Side-chain replacements in a minibinder against a Flavihumibacter eCIS core domain-containing protein

The starting design was a 67-residue minibinder, modelled with all three of its helices against an eCIS core domain-containing protein from Flavihumibacter. All structures and effects on binding described here were computed predictions, not measurements.

Target sequence: MSDVYHIKENSIWAKLAAKRMKAEKLAMVLGNTIHLHNTSYQEMLQNRRWLRHELAHVQQFQHYGWVRFLLLYLVESIKRGYYNNRFEVEAREAEQDFSLEQRYTFQPRWGQESQVA

Starting design: DDDERAFRAFGIVARLERRLVAEITGEPPSARSARRFISRSFDRHDGAPGPAVAAFLAFLELLAELD

Predicted structure:
């Protein structure tokens, strides 16, 4: 049995983050949903390394819960910055963890298809 | 529903962070002072915040405008 995740295109949260970061496209996880700005769910699902990075964050949200994870993440960012934040280190390590894809199942929403090339 | 959960979670985190910053700095708790504190931490790291913190800072900006 695997847990599900969703991909939300045109997310207001991802848009606000992208604007502040001056990024043209962006993905960010909240809960079990990968929020996208200026990219598609197909592109996310096709880029397996990027997908595994975001699934690490889905796993972190699942393990800690929303409030605790966001607080811990914020403290890490204040102490060590973004790149050296331990949760970002874990997500970069997870890019090499092919088994992570098997632990989560994409559940389409908003007219998306369950399989993409 | 996801937007509602995010809004509630950010709200809780913001209230907790405002109190902690007020205790650390001696300033009255506000979204503006909390945002300043976080932003200053990234100056020290010579780097940009990641997406989650950037969204949270944008959320704090909205709260500060309502003060």
């Amino acid at each position: 049995m695997s847990d599900v995740y969703h991909i939300k295109e045109n997310s207001i949260w991802a848009k606000l983050a992208a604007k502040r970061m001056k990024a043209e496209k962006l993905a960010m996880v909240l809960g079990n949903t990968i929020h996208l700005h200026n990219t598609s769910y197909q592109e996310m699902l096709q880029n397996r390394r990027w997908l595994r990075h975001e699934l690490a964050h889905v796993q972190q949200f699942q393990h800690y819960g929303w409030v605790r994870f966001l607080l811990l993440y914020l403290v890490e960012s204040i102490k060590r910055g973004y790149y050296n934040n331990r949760f970002e280190v874990e997500a970069r390590e997870a890019e090499q963890d092919f088994s992570l894809e098997q632990r989560y199942t994409f559940q389409p929403r908003w007219g998306q298809e369950s399989q993409v090339a | 529903d996801d937007d509602e959960r995010a809004f509630r979670a950010f709200g809780i985190v913001a209230r907790l962070e405002r109190r902690l910053v007020a205790e650390i700095t001696g300033e009255p708790p506000s979204a503006r002072s909390a945002r300043r504190f976080i932003s200053r931490s990234f100056d020290r790291h010579d780097g940009a915040p990641g997406p989650a913190v950037a969204a949270f800072l944008a959320f704090l900006e909205l709260l500060a405008e309502l003060d």

The binder's first helix laid Ala6, Phe7 and Phe10 against target Trp13 and continued past target Trp66 and Val67. Its second helix covered target Leu74, Ser77 and Ile78. In its third, Pro51 to Ala54 sat among target Met21, Tyr73 and Tyr82, and Glu61 formed a salt bridge with target Arg20. Each candidate carried several replacements in the binder and was compared with the working design, the best one up to that point.

1. Consider Ser41 to Met, Ala48 to Tyr and Gly50 to Trp, which greatly worsened predicted binding. Met41 stayed on target Ile78, Tyr48 met target Tyr82, and Trp50 hydrogen-bonded to target His57 amid several aromatic rings. However, binder Pro51 lost target Tyr82 and binder Ala52 lost target Tyr73, suggesting that the bulkier loop displaced the start of the third helix.

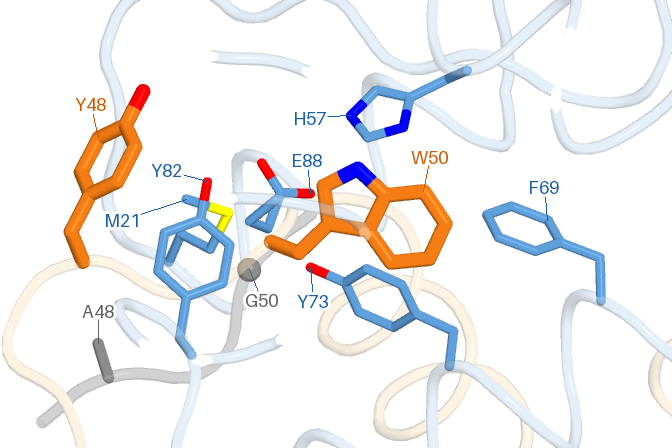
Gly50 to Trp and Ala48 to Tyr (old side chains gray, new orange) beside target His57, Tyr73 and Tyr82 (blue). Dashes in these pictures mark polar contacts in a single prediction; a bond that most other predictions lack is treated as absent in the text.

2. With Ala52 to His, Val53 to Ala, Ala55 to Asp and Leu57 to Tyr, predicted engagement with the target faded sharply. No reliable complex emerged. Shortening Val53, which had rested on target Tyr73 and Leu74, or placing a charge against target Met28 may have undermined the hydrophobic face.

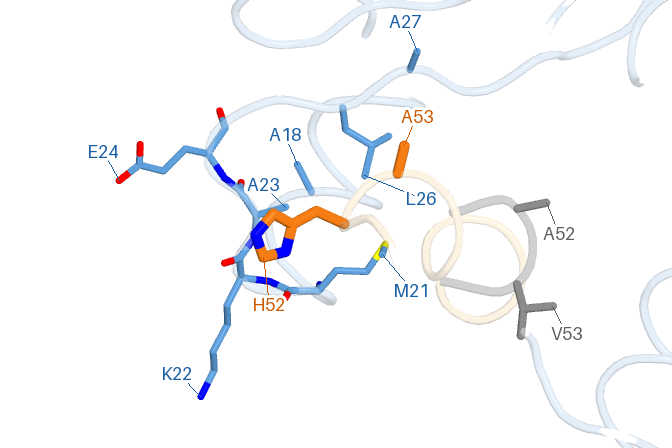
Ala52 to His and Val53 to Ala, overlaid on the earlier pose, with target Met21 and Leu26.

3. Put simply, Asp2 to Gln, Leu16 to Ala and Glu61 to Asp left the binder predicted to stick about as before, and they were not kept. Gln2 traded a salt bridge with target Arg109 for a hydrogen bond to target Asn32. Position 16 still only grazed target Leu71, and Asp61 preserved the pairing with target Arg20.

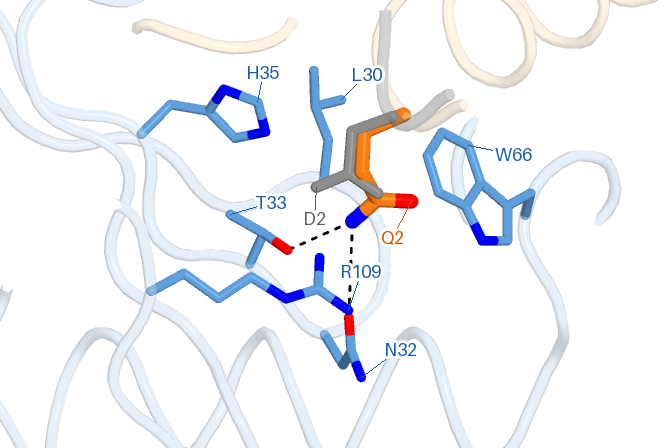
Asp2 to Gln near target Asn32, Thr33 and Arg109.

4. Consider Ala54 to Tyr, Leu57 to Met and Glu61 to Ala, which weakened modelled binding severely. All three original residues had touched target Arg20, and none of their successors did. Tyr54 lay instead against target Met21, Tyr73 and Tyr82, perhaps because its ring could not fit where alanine had.

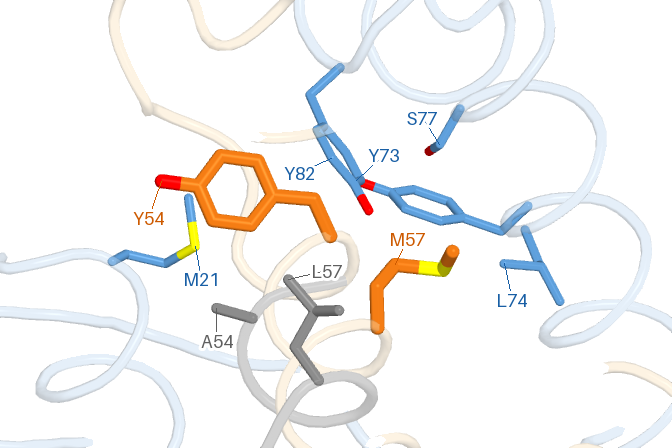
Ala54 to Tyr and Leu57 to Met, with the old binder overlaid on the new pose, near target Met21, Tyr73 and Tyr82.

5. With Val13 to Phe, Ala54 to Val and Leu57 to Trp, computed engagement fell steeply, and the binder could not be placed with confidence. Each replacement enlarged a residue already touching the target, at its Val67 or around its Arg20, so crowding was a plausible cause.

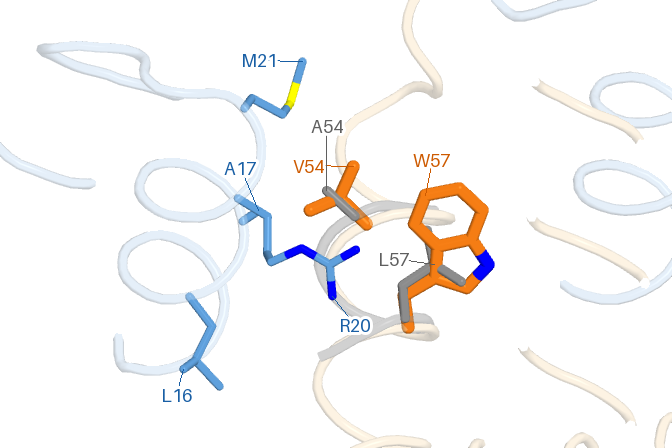
Ala54 to Val and Leu57 to Trp beside target Ala17, Arg20 and Met21.

6. In short, Ala6 to Leu, Leu57 to Lys and Ala58 to Lys were predicted to make the binder stick far less tightly. Its position became uncertain. Leucine may have overfilled the space by target Trp13 and Trp66, while both lysines would have brought positive charge toward target Arg20.

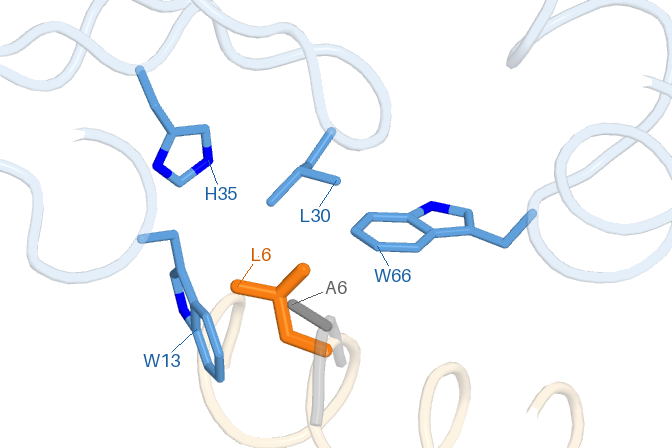
Ala6 to Leu beside target Trp13, Leu30 and Trp66.

7. Consider Arg5 to Ala, Leu16 to Ala, Gly50 to Leu and Glu61 to Asp, which made expected binding much worse. Ala5 still touched target Trp66, but Asp61 lost target Arg20. Leu50 reached target Tyr73 and Glu88, and binder Pro51 again left target Tyr82. Since candidate 3 had tolerated Ala16 and Asp61, suspicion fell on positions 5 and 50.

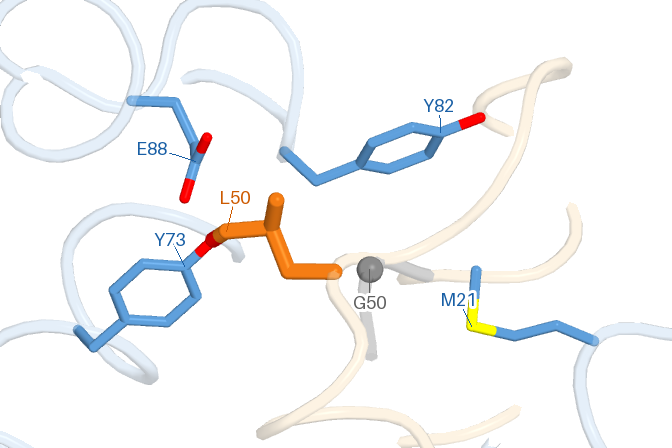
Gly50 to Leu among target Met21, Tyr73, Tyr82 and Glu88.

8. With Phe7 to Ala, Val13 to Ala, Phe42 to Leu and Ala54 to Glu, predicted engagement faded. Glu54 kept alanine's contacts and added a salt bridge and a backbone hydrogen bond with target Arg20. The other side chains all shrank, and thinner hydrophobic cover around target Trp13, Val67 and Ser77 may have outweighed those additions.

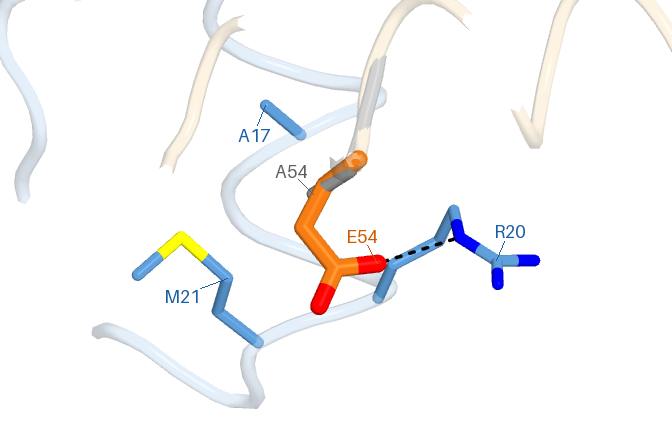
Ala54 to Glu beside target Ala17, Arg20 and Met21.

9. Put simply, Asp2 to Pro, Ile12 to Arg and Leu16 to Ile made the binder stick more tightly in the prediction, and this became the working design. Pro2 gave up aspartate's polar bonds to rest against target Lys8, Thr33 and Arg109; proline also generally suits a helix's first turn. Arg12 retained target Val67, while Ile16 settled against target Leu71, which leucine had only brushed. Their individual contributions could not be separated.

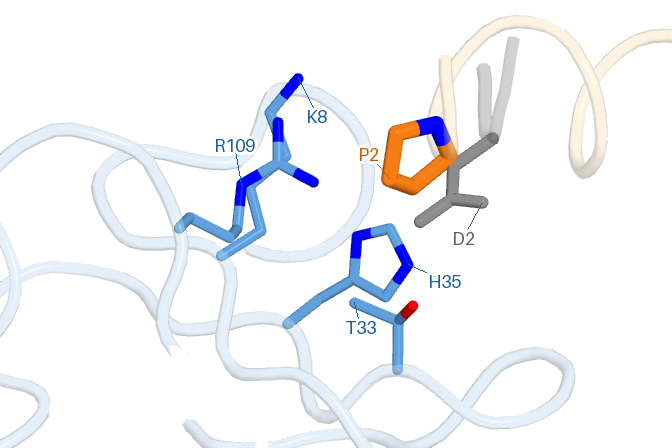
Asp2 to Pro near target Lys8, Thr33 and Arg109.

10. Consider Ile38 to Asp, Ser41 to Val, Gly50 to Ile and Ala54 to Ile, which greatly reduced predicted binding and left no dependable pose. Asp38 put a charge where isoleucine had covered target Leu74, and the branched residues at 50 and 54 may have been too bulky near target Met21.

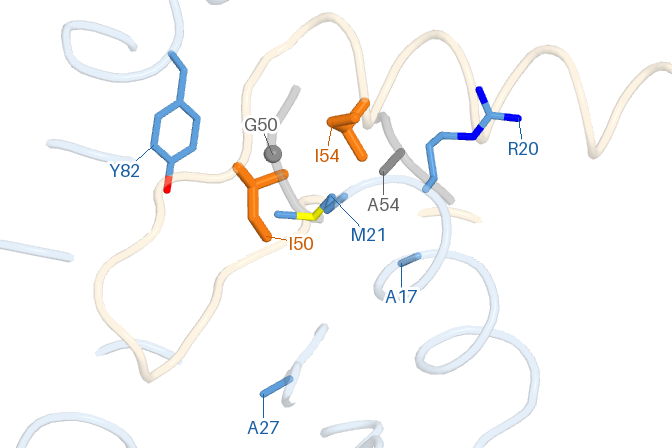
Ala54 to Ile and Gly50 to Ile near target Arg20, Met21 and Tyr82.

11. With Phe10 to Tyr, Ile16 to Leu and Gly47 to Arg, modelled engagement dropped sharply. Arg47 gained hydrogen bonds to the backbone of target Ile78 and Lys79, but Leu16 slackened the contact with target Leu71. Tyr10 stayed among target Trp13, Leu30 and Leu70, where burying a hydroxyl may have been costly.

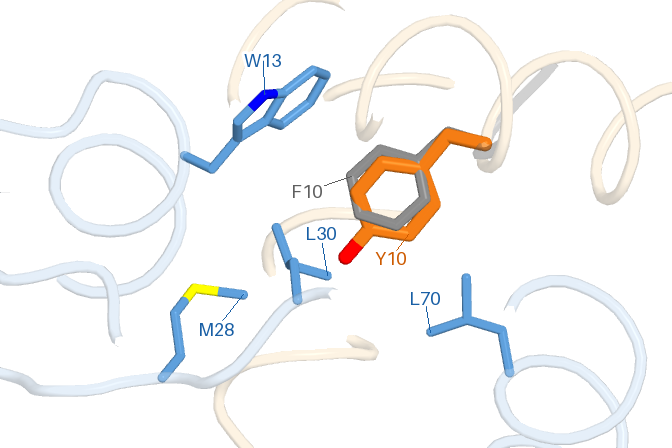
Phe10 to Tyr among target Trp13, Met28, Leu30 and Leu70.

12. In brief, Ala9 to Thr, Val53 to Ile and Phe56 to Leu were expected to make the binder hold far less tightly. Thr9 kept target Trp66, Ile53 kept target Tyr73 and Leu74, and Leu56 also stayed on that leucine, so local contacts did not explain the result. Further away, binder Pro2 lost target Thr33, and binder Asp3 lost its backbone hydrogen bond to target Trp13.

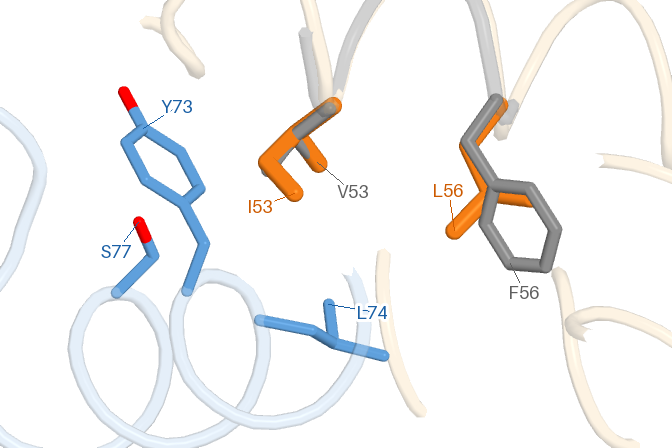
Val53 to Ile and Phe56 to Leu beside target Tyr73, Leu74 and Ser77.

13. Consider Glu17 to Asp, Val53 to Ala, Ala54 to Ile and Phe59 to Glu, which severely impaired computed binding. Without a trustworthy complex, the causes could only be inferred: side chains that had reached target Leu74 were shortened, position 54 became branched, and a carboxylate replaced the ring against target Trp13.

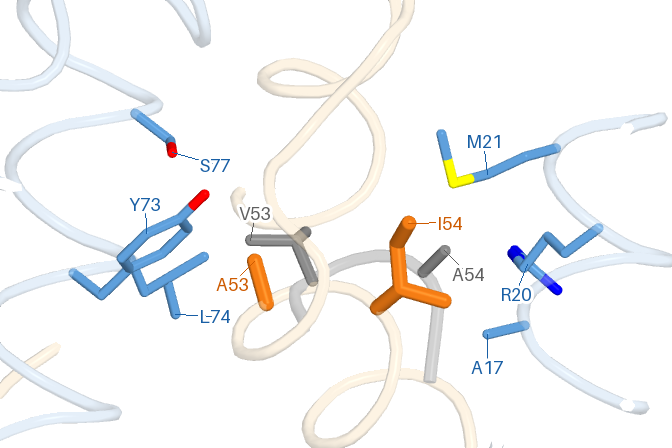
Ala54 to Ile and Val53 to Ala near target Arg20, Met21, Tyr73 and Leu74.

14. With Asp3 to Phe, Ala48 to Glu, Ala52 to Met and Ala54 to Glu, predicted engagement intensified, and all four entered the working design. Phe3 lay against target Trp13, giving up a salt bridge with target Lys8. Glu48 made backbone-to-backbone hydrogen bonds with target Ser77 and Tyr82. Where Ala52 had touched only target Tyr73, flexible Met52 also reached target Phe61, Phe69 and Leu70, apparently filling a hydrophobic pocket. Glu54 paired with target Arg20, as in candidate 8, so that bridge alone did not guarantee a gain.

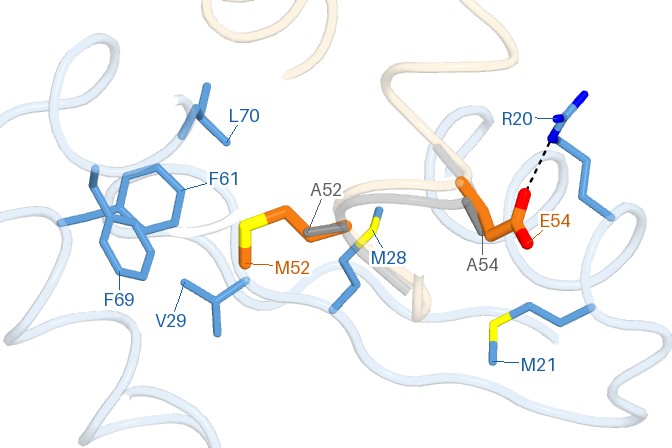
Ala52 to Met and Ala54 to Glu with target Arg20, Phe61, Phe69 and Leu70.

15. Put simply, Gly47 to Thr, Pro51 to Tyr, Met52 to Leu and Leu57 to Glu left the binder with a far looser predicted grip and no convincing placement. Pro51 had nestled among target Met21, Leu26, Met28 and Tyr82, where tyrosine may not have fitted, and Leu52 may have lacked methionine's reach.

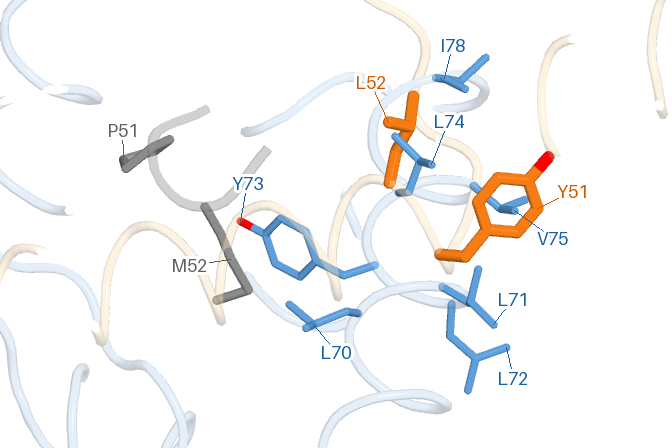
Met52 to Leu and Pro51 to Tyr, overlaid on the earlier pose, with target Leu70, Tyr73 and Leu74.

16. Consider Ala6 to Phe, Glu48 to Asn, Pro51 to Ala and Ala58 to Arg, which greatly worsened modelled binding. The pose was unreliable. Phe6 may have crowded target Trp13 and Trp66, Ala51 offered less packing surface than proline, and Arg58 brought charge to a position that had touched target Leu16.

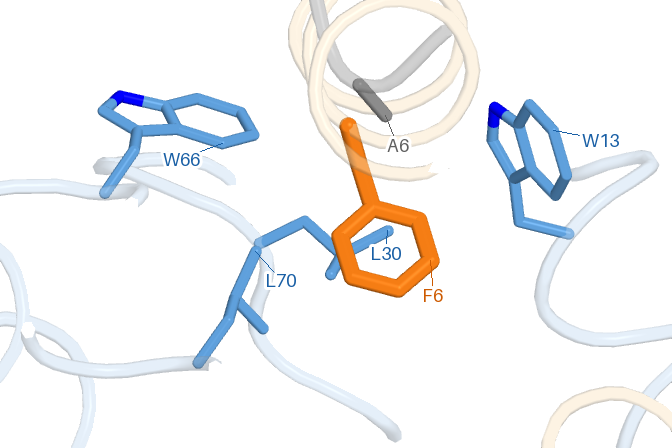
Ala6 to Phe, overlaid on the earlier pose, with target Trp13, Leu30 and Trp66.

17. With Pro2 to Phe, Phe10 to Met, Leu57 to Trp and Ala58 to Tyr, expected engagement declined steeply, and no well-defined complex was obtained. Met10 removed the ring that had lain against target Trp13, Leu30 and Leu70, while the new aromatics may have been too large near target Thr33, Arg20 and Leu16.

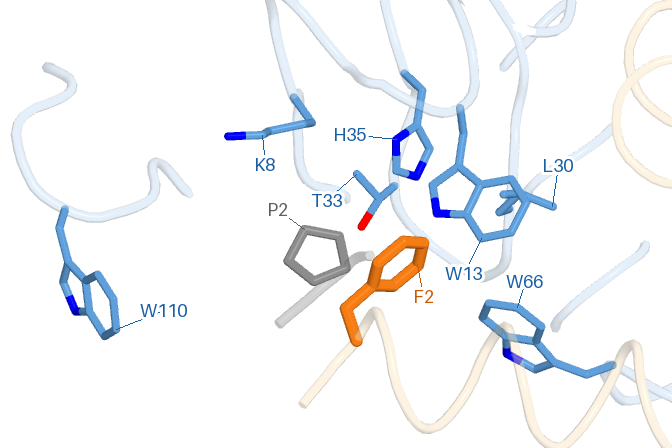
Pro2 to Phe near target Lys8, Thr33 and Trp110.

The best design overall was candidate 14, which included the replacements of candidate 9. It had a confidently modelled interface and was predicted to bind far better than the starting design.

Final sequence: DPFERAFRAFGRVARIERRLVAEITGEPPSARSARRFISRSFDRHDGEPGPMVEAFLAFLELLAELD

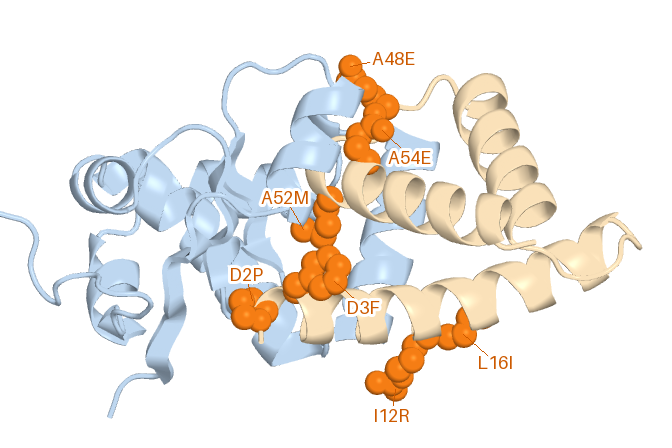
The final complex, with the target pale blue, the binder pale orange and side chains that differ from the start as orange spheres.

Taken together, the predictions favored a largely hydrophobic binding face, with acidic partners for target Arg20. On the binder's first helix, this meant aromatic Phe3, Phe7 and Phe10 around target Trp13, a small Ala6 beside target Trp66, and aliphatic Val13 and Ile16 against target Leu71. On the second, Ile38 and Phe42 covered target Leu74, and the following loop bonded to the target's backbone through Glu48. On the third, the favored residues were compact Pro51, long and flexible Met52 reaching target Phe61 and Phe69, Val53 against target Tyr73, and Glu54 and Glu61 paired with target Arg20.

The predictions disfavored candidates with bulk at binder positions 6 or 50, branched or aromatic residues at 54, or acidic residues at the hydrophobic contacts made by 38, 55 and 59. Every candidate that replaced binder Phe10, Pro51, Val53 or Leu57 also fared much worse. Because replacements always came in groups, these preferences remained inferences from combinations, with no single residue's effect established.